User: The target is a phage-associated protein of the BcepMu gp16 family, from Pasteurellaceae.

Target sequence: MELTTDHKQKVLQAKKMILMQGLSIKEWEEQNGFDPRNVYALFQGRRSGQRGESLKIALKLGFYDE

Starting binder: SLAAEARALFAEMQAITDETDRLEEAAERAGEEDEDEGDRLFKAAERFSDRGFGSVKDRFREVRARLARELRRRRRRRGQ

Co-folded model of the target and the binder:
């Protein structure tokens, strides 16, 4: 999967949002009930967040917001 | 100030993200020749990211705690 500048910015904004809550990525995953492997795969760009749990994660992180 | 310290921590998070990206690019190139090596390097990038973010998060919490203590100290010193 190609890592675009837009994807990298979305990941940075998502990490900033998690940091602003005072949470580690693991704590955020636990709070929301997400599988850590799916969250990390989305951050890496190995998944685009188009279906299943990856879509739910991407929506929660604001990847599809304008 | 708290704002300046928060901005510095966000910059560190940005740097961790940038380095993670570099490690993932190297892992992708290695994986073109050796899939197991590529996977191992991706996992190493994950560990780097987790450690870095955890450190930034702990330091951010400390910055917020210092603000709370300073506000309490100012209340105790007011009024003479």

Model: All structures and binding changes here are computed, reflecting how a structure prediction model rates each variant's interface, and none is measured.

User: The first round is Met13Gly, in the binder's first helix, where the methionine rests against the target's Leu12, Lys15 and Lys16. What happens?

Model: Computed binding goes down, and the model cannot place the binder reliably. Glycine probably gives up useful packing while also loosening the helix.

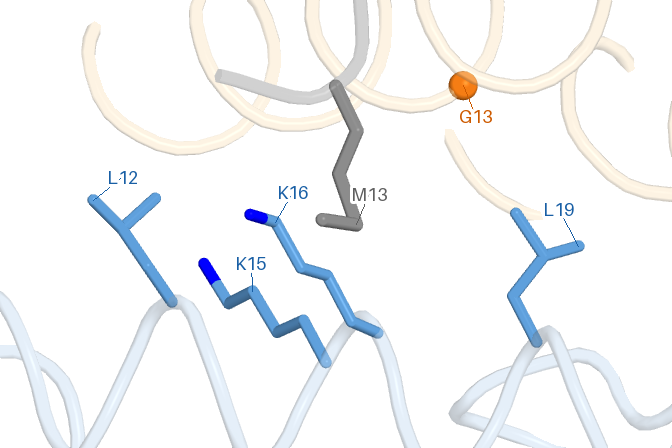
Met13Gly near the target's Leu12, Lys15, Lys16 and Leu19, with the old side chain gray, the new one orange and target residues blue. Each close-up shows one of several predicted models, with close polar atoms joined by dashes; some don't hold up in repeat predictions, and the text doesn't count them.

User: What about Asp50Leu, in the second helix? The aspartate only grazes the target's Tyr40.

Model: The swap is predicted to diminish binding, with no dependable pose. So faint a contact explains little, though losing a negative charge may matter against this basic target surface.

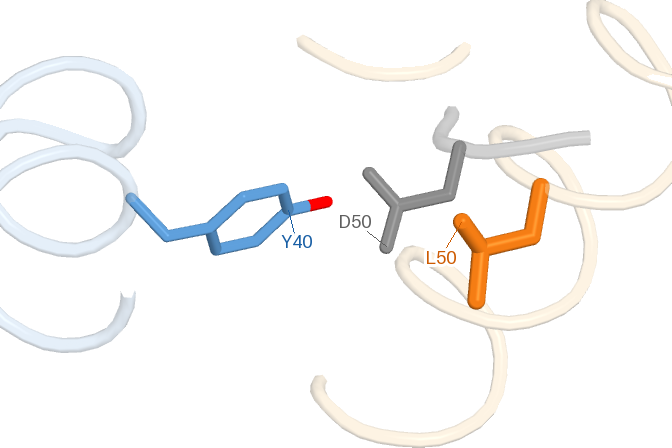
Asp50Leu overlaid on the earlier pose, with the target's Tyr40.

User: And Phe42Trp? That phenylalanine, also in the second helix, brushes the target's Gln44 and Arg46.

Model: It is computed to be unfavorable, and the binder's position becomes uncertain. The larger ring alone does not help the starting design, and the contacts do not reveal why.

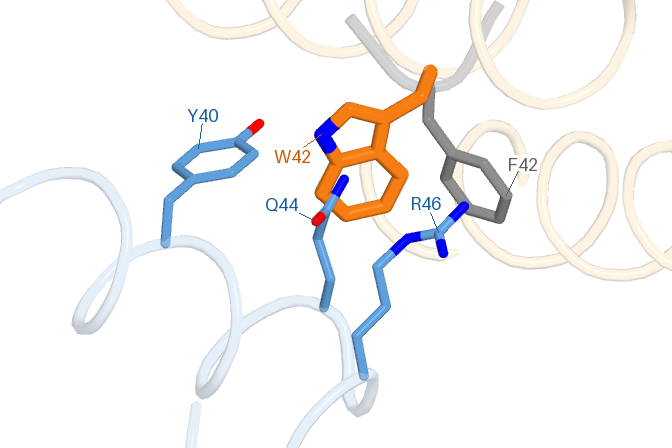
Phe42Trp overlaid on the earlier pose, with the target's Tyr40, Gln44 and Arg46.

User: Next come Glu25Ser, Phe42Tyr and Phe53Met together. Glu25 has no steady partner, Phe42 is marginal, and Phe53 sits against the target's Lys15, Ile18, Leu19, Ser24 and Ile25.

Model: Predicted affinity is lower, and no clear pose emerges. The ring at 53 may anchor the starting arrangement, but its effect cannot be separated from the other swaps.

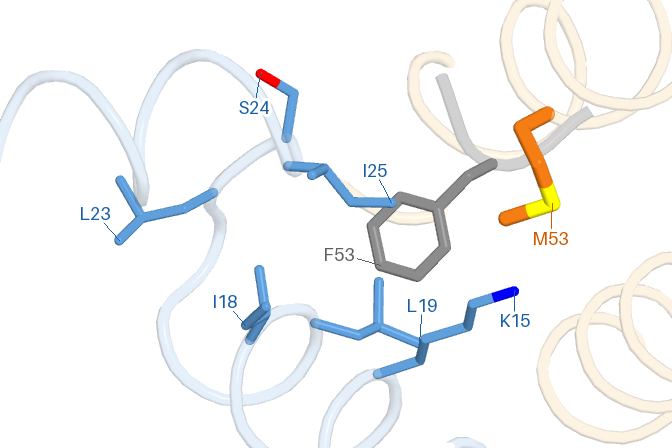
Phe53Met overlaid on the earlier pose, with target residues including Ile18, Leu19 and Ile25.

User: How about Phe53Ile, Phe60Tyr and Arg64Met, all in the second helix? Phe53 covers that same patch, Phe60 leans on the target's Leu19 and Met20, and Arg64 skims its Met20, Gln21 and Gly22.

Model: Computed binding drops, with the placement in doubt. Isoleucine may fill the patch poorly, or tyrosine's hydroxyl may be unwelcome beside nonpolar side chains.

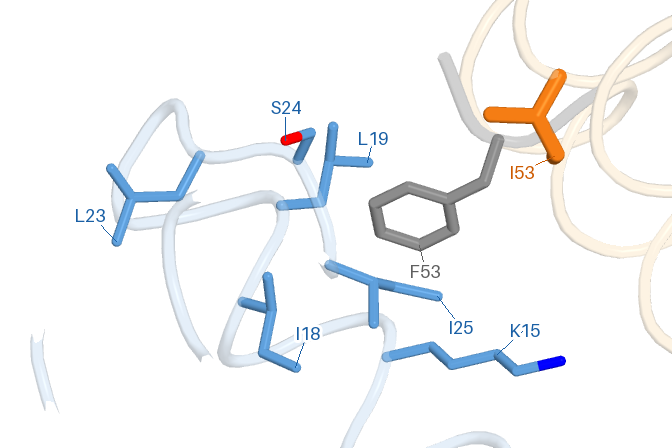
Phe53Ile overlaid on the earlier pose, with target residues including Ile18, Leu19 and Ile25.

User: What do Glu24Tyr, Phe53Leu and Ala68Arg do? The binder's Glu24 touches the target's Gln44, Phe53 lies on the patch around its Leu19, and Ala68 has no regular contact.

Model: They are predicted to weaken binding, leaving no trustworthy pose. Losing Phe53 is common to this round and the previous two, which suggests the starting arrangement relies on it without proving so.

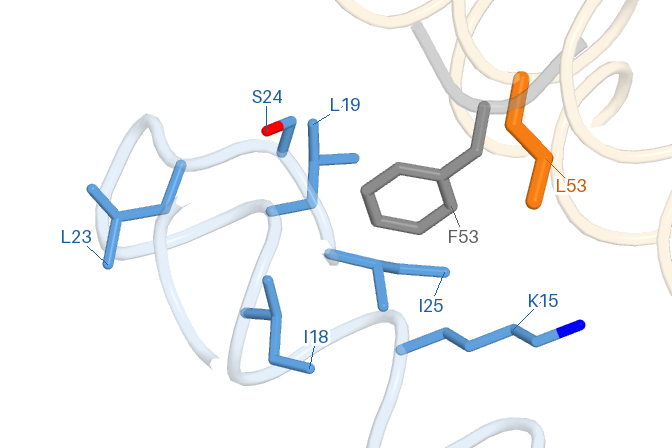
Phe53Leu overlaid on the earlier pose, with target residues including Ile18, Leu19 and Ile25.

User: Take Phe42Leu, Glu46Gln and Arg64Lys. Their old contacts with the target are all faint: Phe42 with Gln44 and Arg46, Glu46 with Tyr40 and Gln44, and Arg64 with Met20 through Gly22.

Model: The set is computed to be unfavorable, and the binder finds no settled position. Those contacts do not explain it, so the starting design remains the best design so far.

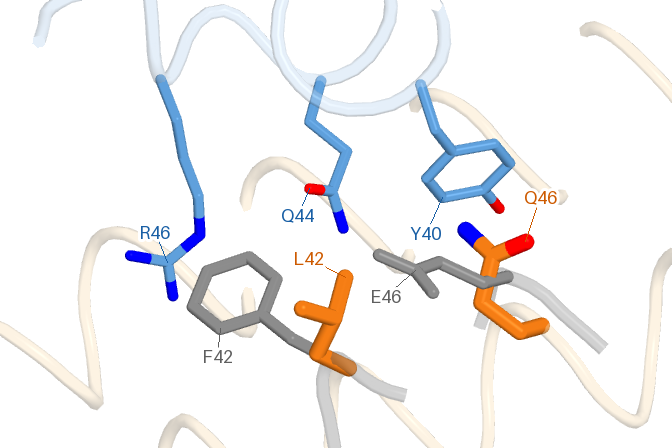
Glu46Gln and Phe42Leu overlaid on the earlier pose, with the target's Tyr40, Gln44 and Arg46.

User: Now Phe42Trp, Glu46Asp and Gly52Glu. Phe42 and Glu46 just reach the area around the target's Gln44, and Gly52 has no steady contact. What is the result?

Model: Computed binding goes up sharply, making this the best design so far. Trp42 lies against the target's Arg37 and Tyr40, Asp46 meets its Lys26, and Glu52 has no steady partner. The binder's Met13 and Phe60 also pick up the target's Leu19 and Gly22, respectively, suggesting a shifted pose. Tryptophan offers a broad face to arginine and tyrosine, and replacing glycine may firm up the helix. Since Phe42Trp alone was predicted to diminish binding, the gain needs at least one of the other swaps.

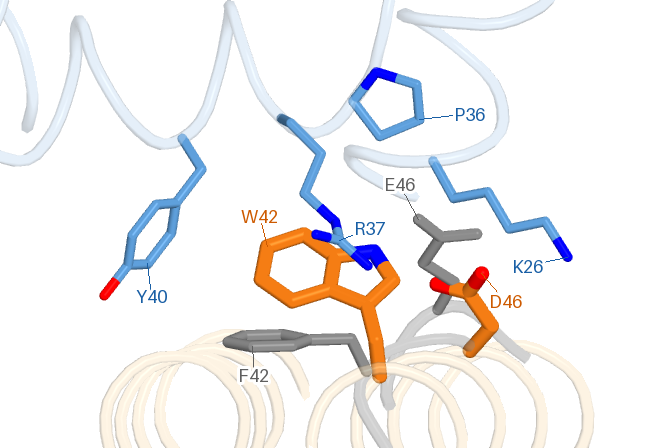
Phe42Trp and Glu46Asp, with the old binder overlaid on the new pose and the target's Lys26, Pro36, Arg37 and Tyr40.

User: From that design, what does Asp21Glu do? This first-helix aspartate forms a salt bridge with the target's Lys15.

Model: It is predicted to boost binding and is carried forward. Glu21 keeps the bridge, packs against the target's Tyr40 and hydrogen-bonds to its Gln44. The extra methylene probably lets the same charge reach more partners.

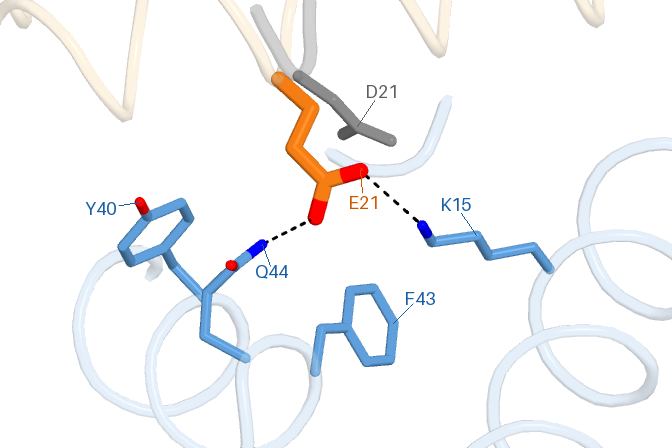
Asp21Glu with the target's Lys15, Tyr40, Phe43 and Gln44.

User: What about Glu24Ser, Phe60Ala and Arg64Lys? Glu24 now rests on the target's Tyr40, Phe60 on its Met20 and Gly22, and Arg64 hydrogen-bonds to the Met20 backbone.

Model: Predicted affinity is far lower, with no reliable pose. Serine and alanine remove packing surface, and lysine may not reproduce arginine's hydrogen bond. Any of these could contribute.

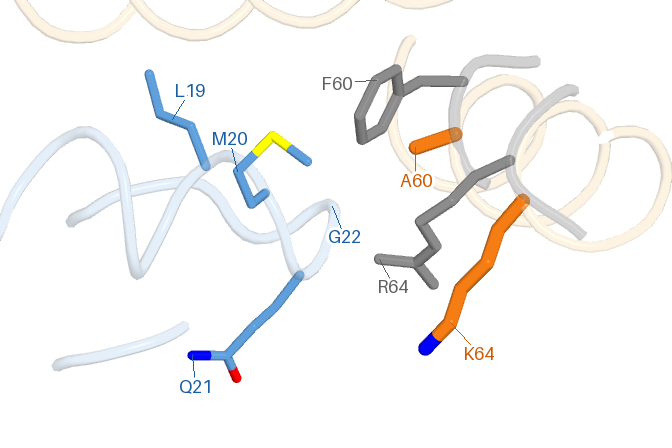
Arg64Lys and Phe60Ala overlaid on the earlier pose, with the target's Leu19, Met20, Gln21 and Gly22.

User: And Lys57Val alone? This second-helix lysine lies along the target's Glu27 and forms a salt bridge with it.

Model: Computed binding falls steeply, and the placement becomes unreliable. Valine is short, uncharged and less suited to helices, so the likely cost is the bridge, perhaps with some helix stability.

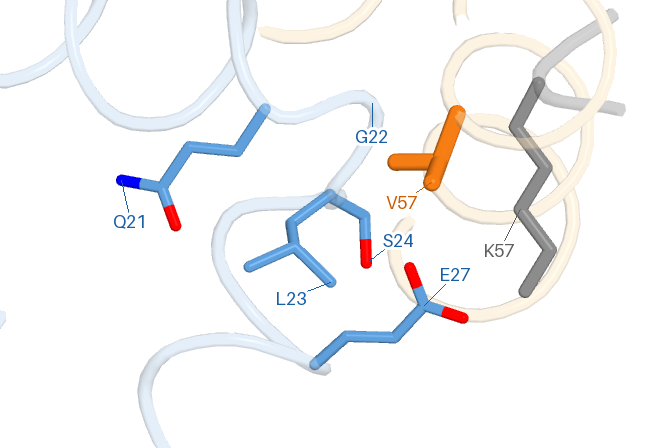
Lys57Val overlaid on the earlier pose, with target residues including Ser24 and Glu27.

User: Consider Glu21Asp, Trp42Phe and Lys57Arg. On the target, Glu21 engages Lys15, Tyr40 and Gln44, Trp42 covers Pro36, Arg37 and Tyr40, and Lys57 pairs with Glu27.

Model: Together they are computed to be strongly unfavorable. Asp21 retains only its salt bridge, and Phe42 has no steady contact. Arg57 keeps the bridge and adds the target's Gly22. The binder's Gln14 reaches the target's Leu19, and its Asp46 bridges to the target's Lys26 as Asp50 stops packing there. The smaller side chains at 21 and 42 are the likelier cause.

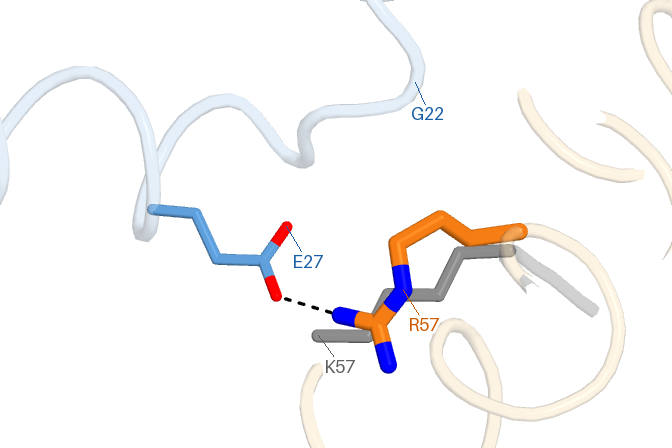
Lys57Arg with the target's Gly22 and Glu27.

User: How do Glu24Leu, Glu28Met and Phe60Tyr fare? Both first-helix glutamates touch the target's Tyr40, Glu28 also bridges to its Arg46, and Phe60 sits on its Met20 and Gly22.

Model: They are predicted to diminish binding greatly, and the pose is unresolved. Methionine cannot keep the salt bridge, and a hydroxyl at 60 may fit badly, though neither is tested alone.

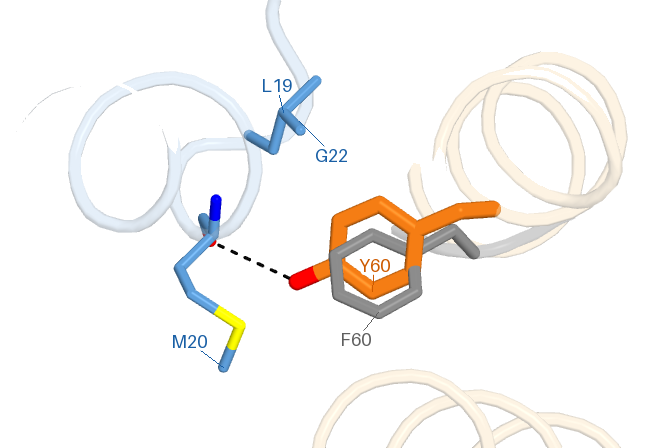
Phe60Tyr with the target's Leu19, Met20 and Gly22.

User: What of Trp42Asp, Asp50Tyr and Arg61Asn? Trp42 covers the target's Pro36, Arg37 and Tyr40, Asp50 bridges to its Lys26, and Arg61 hydrogen-bonds to its Gly22 backbone.

Model: Computed binding goes down a long way, with no convincing placement. The swaps remove a broad ring, a charge pair and a long hydrogen-bond donor, probably weakening much of the second helix's hold.

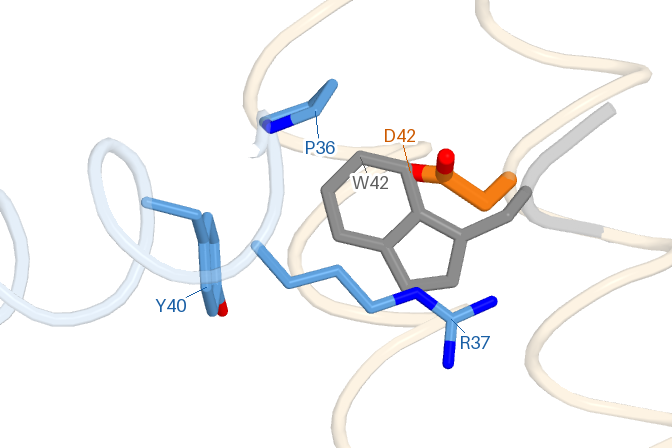
Trp42Asp overlaid on the earlier pose, with the target's Pro36, Arg37 and Tyr40.

User: Suppose Glu21Asp and Trp42Phe come with Arg64Ile. Glu21 and Trp42 both touch the target's Tyr40 and nearby residues, while Arg64 bonds to its Met20 backbone.

Model: Predicted affinity is much lower. Asp21 keeps just the bridge to the target's Lys15, and neither Phe42 nor Ile64 holds a steady contact. The binder's Glu24, Asp39 and Asp50 lose contacts with the target's Tyr40, Arg37 and Lys26, respectively, although Asp46 gains a bridge to that lysine. Both rounds that shrink 21 and 42 together go this way, suggesting that reach toward the target's Tyr40 matters.

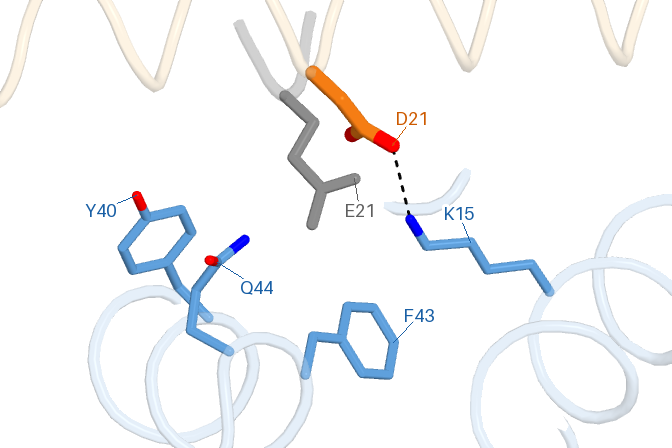
Glu21Asp with the target's Lys15, Tyr40, Phe43 and Gln44.

User: What does Ser49His do? The serine, in the second helix, lightly touches the target's Ser24 and Lys26.

Model: The swap is computed to be very unfavorable. His49 packs against the target's Lys26, while the binder's Asp46 loses its contact there. The ring may crowd a spot that suits a small residue, so a new contact need not be a gain.

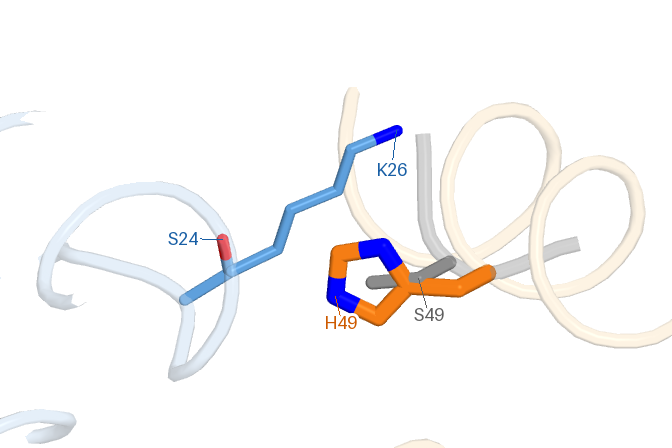
Ser49His with the target's Ser24 and Lys26.

User: Next are Arg22Ala, Glu24Lys and Phe53Met. Arg22 has no steady partner, Glu24 rests on the target's Tyr40, and Phe53 now touches its Leu19, Leu23 and Ser24. How do they do?

Model: Computed binding goes up, and this becomes the best design so far. Ala22 has no steady contact either, Lys24 still rests on the target's Tyr40, and Met53 touches only its Ser24. The binder's Thr17 gains the target's Ile25, and Glu21 gains packing on its Phe43 and Gln44. Meanwhile the binder's Glu28 and Asp50 stop packing on the target's Tyr40 and Lys26. Flexible methionine may let the first helix settle closer in this shifted pose, unlike in the starting one, but no single swap can take the credit.

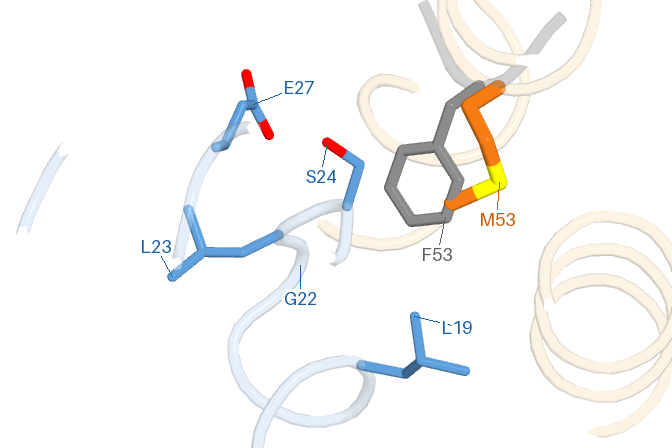
Phe53Met with the target's Leu19, Gly22, Leu23, Ser24 and Glu27.

User: From there, what about Thr17Leu, Glu21Phe and Met53Gln? On the target, Thr17 touches Ile25, Met53 touches Ser24, and Glu21 engages Lys15, Tyr40, Phe43 and Gln44.

Model: They are predicted to diminish binding severely, leaving the pose uncertain. Phenylalanine can make neither glutamate's salt bridge nor its hydrogen bond, a plausible cause, although the other swaps may contribute.

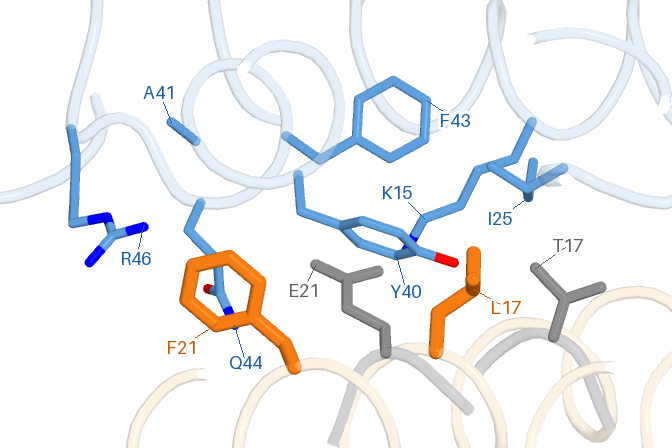
Glu21Phe and Thr17Leu with target residues including Lys15, Ile25, Tyr40, Phe43 and Gln44.

User: And Lys24Tyr, where the binder's lysine rests on the target's Tyr40?

Model: Predicted affinity is lower. Tyr24 keeps that contact, but the binder's Glu28 loses its salt bridge to the target's Arg46. The bulky ring may disturb this neighbor one helical turn away.

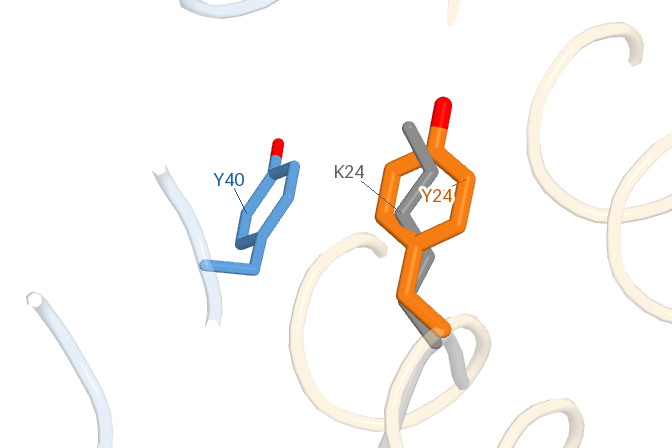
Lys24Tyr with the target's Tyr40.

User: Which design is best overall?

Model: It is the one carrying Asp21Glu, Arg22Ala, Glu24Lys, Phe42Trp, Glu46Asp, Gly52Glu and Phe53Met. Its predicted binding is far stronger than the starting design's, and its interface is modelled with confidence.

Final binder: SLAAEARALFAEMQAITDETEALKEAAERAGEEDEDEGDRLWKAADRFSDREMGSVKDRFREVRARLARELRRRRRRRGQ

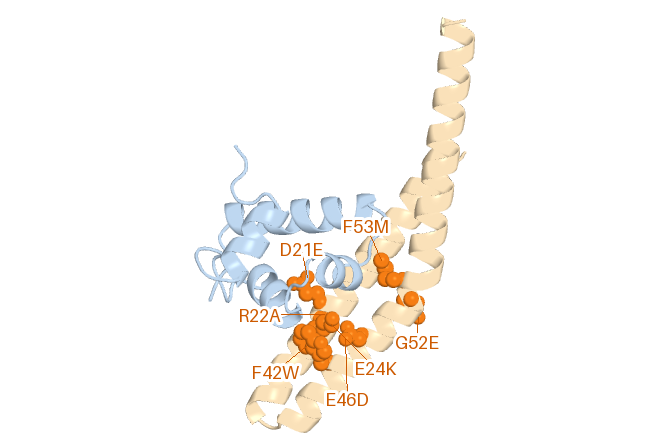
The final complex, with the target pale blue, the binder pale orange and side chains that differ from the start as orange spheres.

User: What does this target want from a binder?

Model: The predictions favor nonpolar packing supported by well-placed charges. The binder's Phe10, Met13 and Phe60 cover the area around the target's Leu19 and Met20, with Thr17 on its Ile25 and Met53 on its Ser24. Around the target's Tyr40, they favor a broad tryptophan at binder position 42, a glutamate at 21 long enough to join the target's Lys15 and Gln44, and lysine over tyrosine at 24.

The binder's acidic Glu28, Asp39 and Asp50 pair with the target's Arg46, Arg37 and Lys26, respectively. Position 57 appears to need a long positive side chain for the target's Glu27, while the binder's Arg61 and Arg64 donate hydrogen bonds to the target's backbone at Gly22 and Met20. Many of these positions change only in groups or not at all, so their individual worth is inferred.

The predictions argue against glycine at 13, shortening 21 and 42, adding bulk at 49, and trading the charges at 50 or 57 for nonpolar side chains.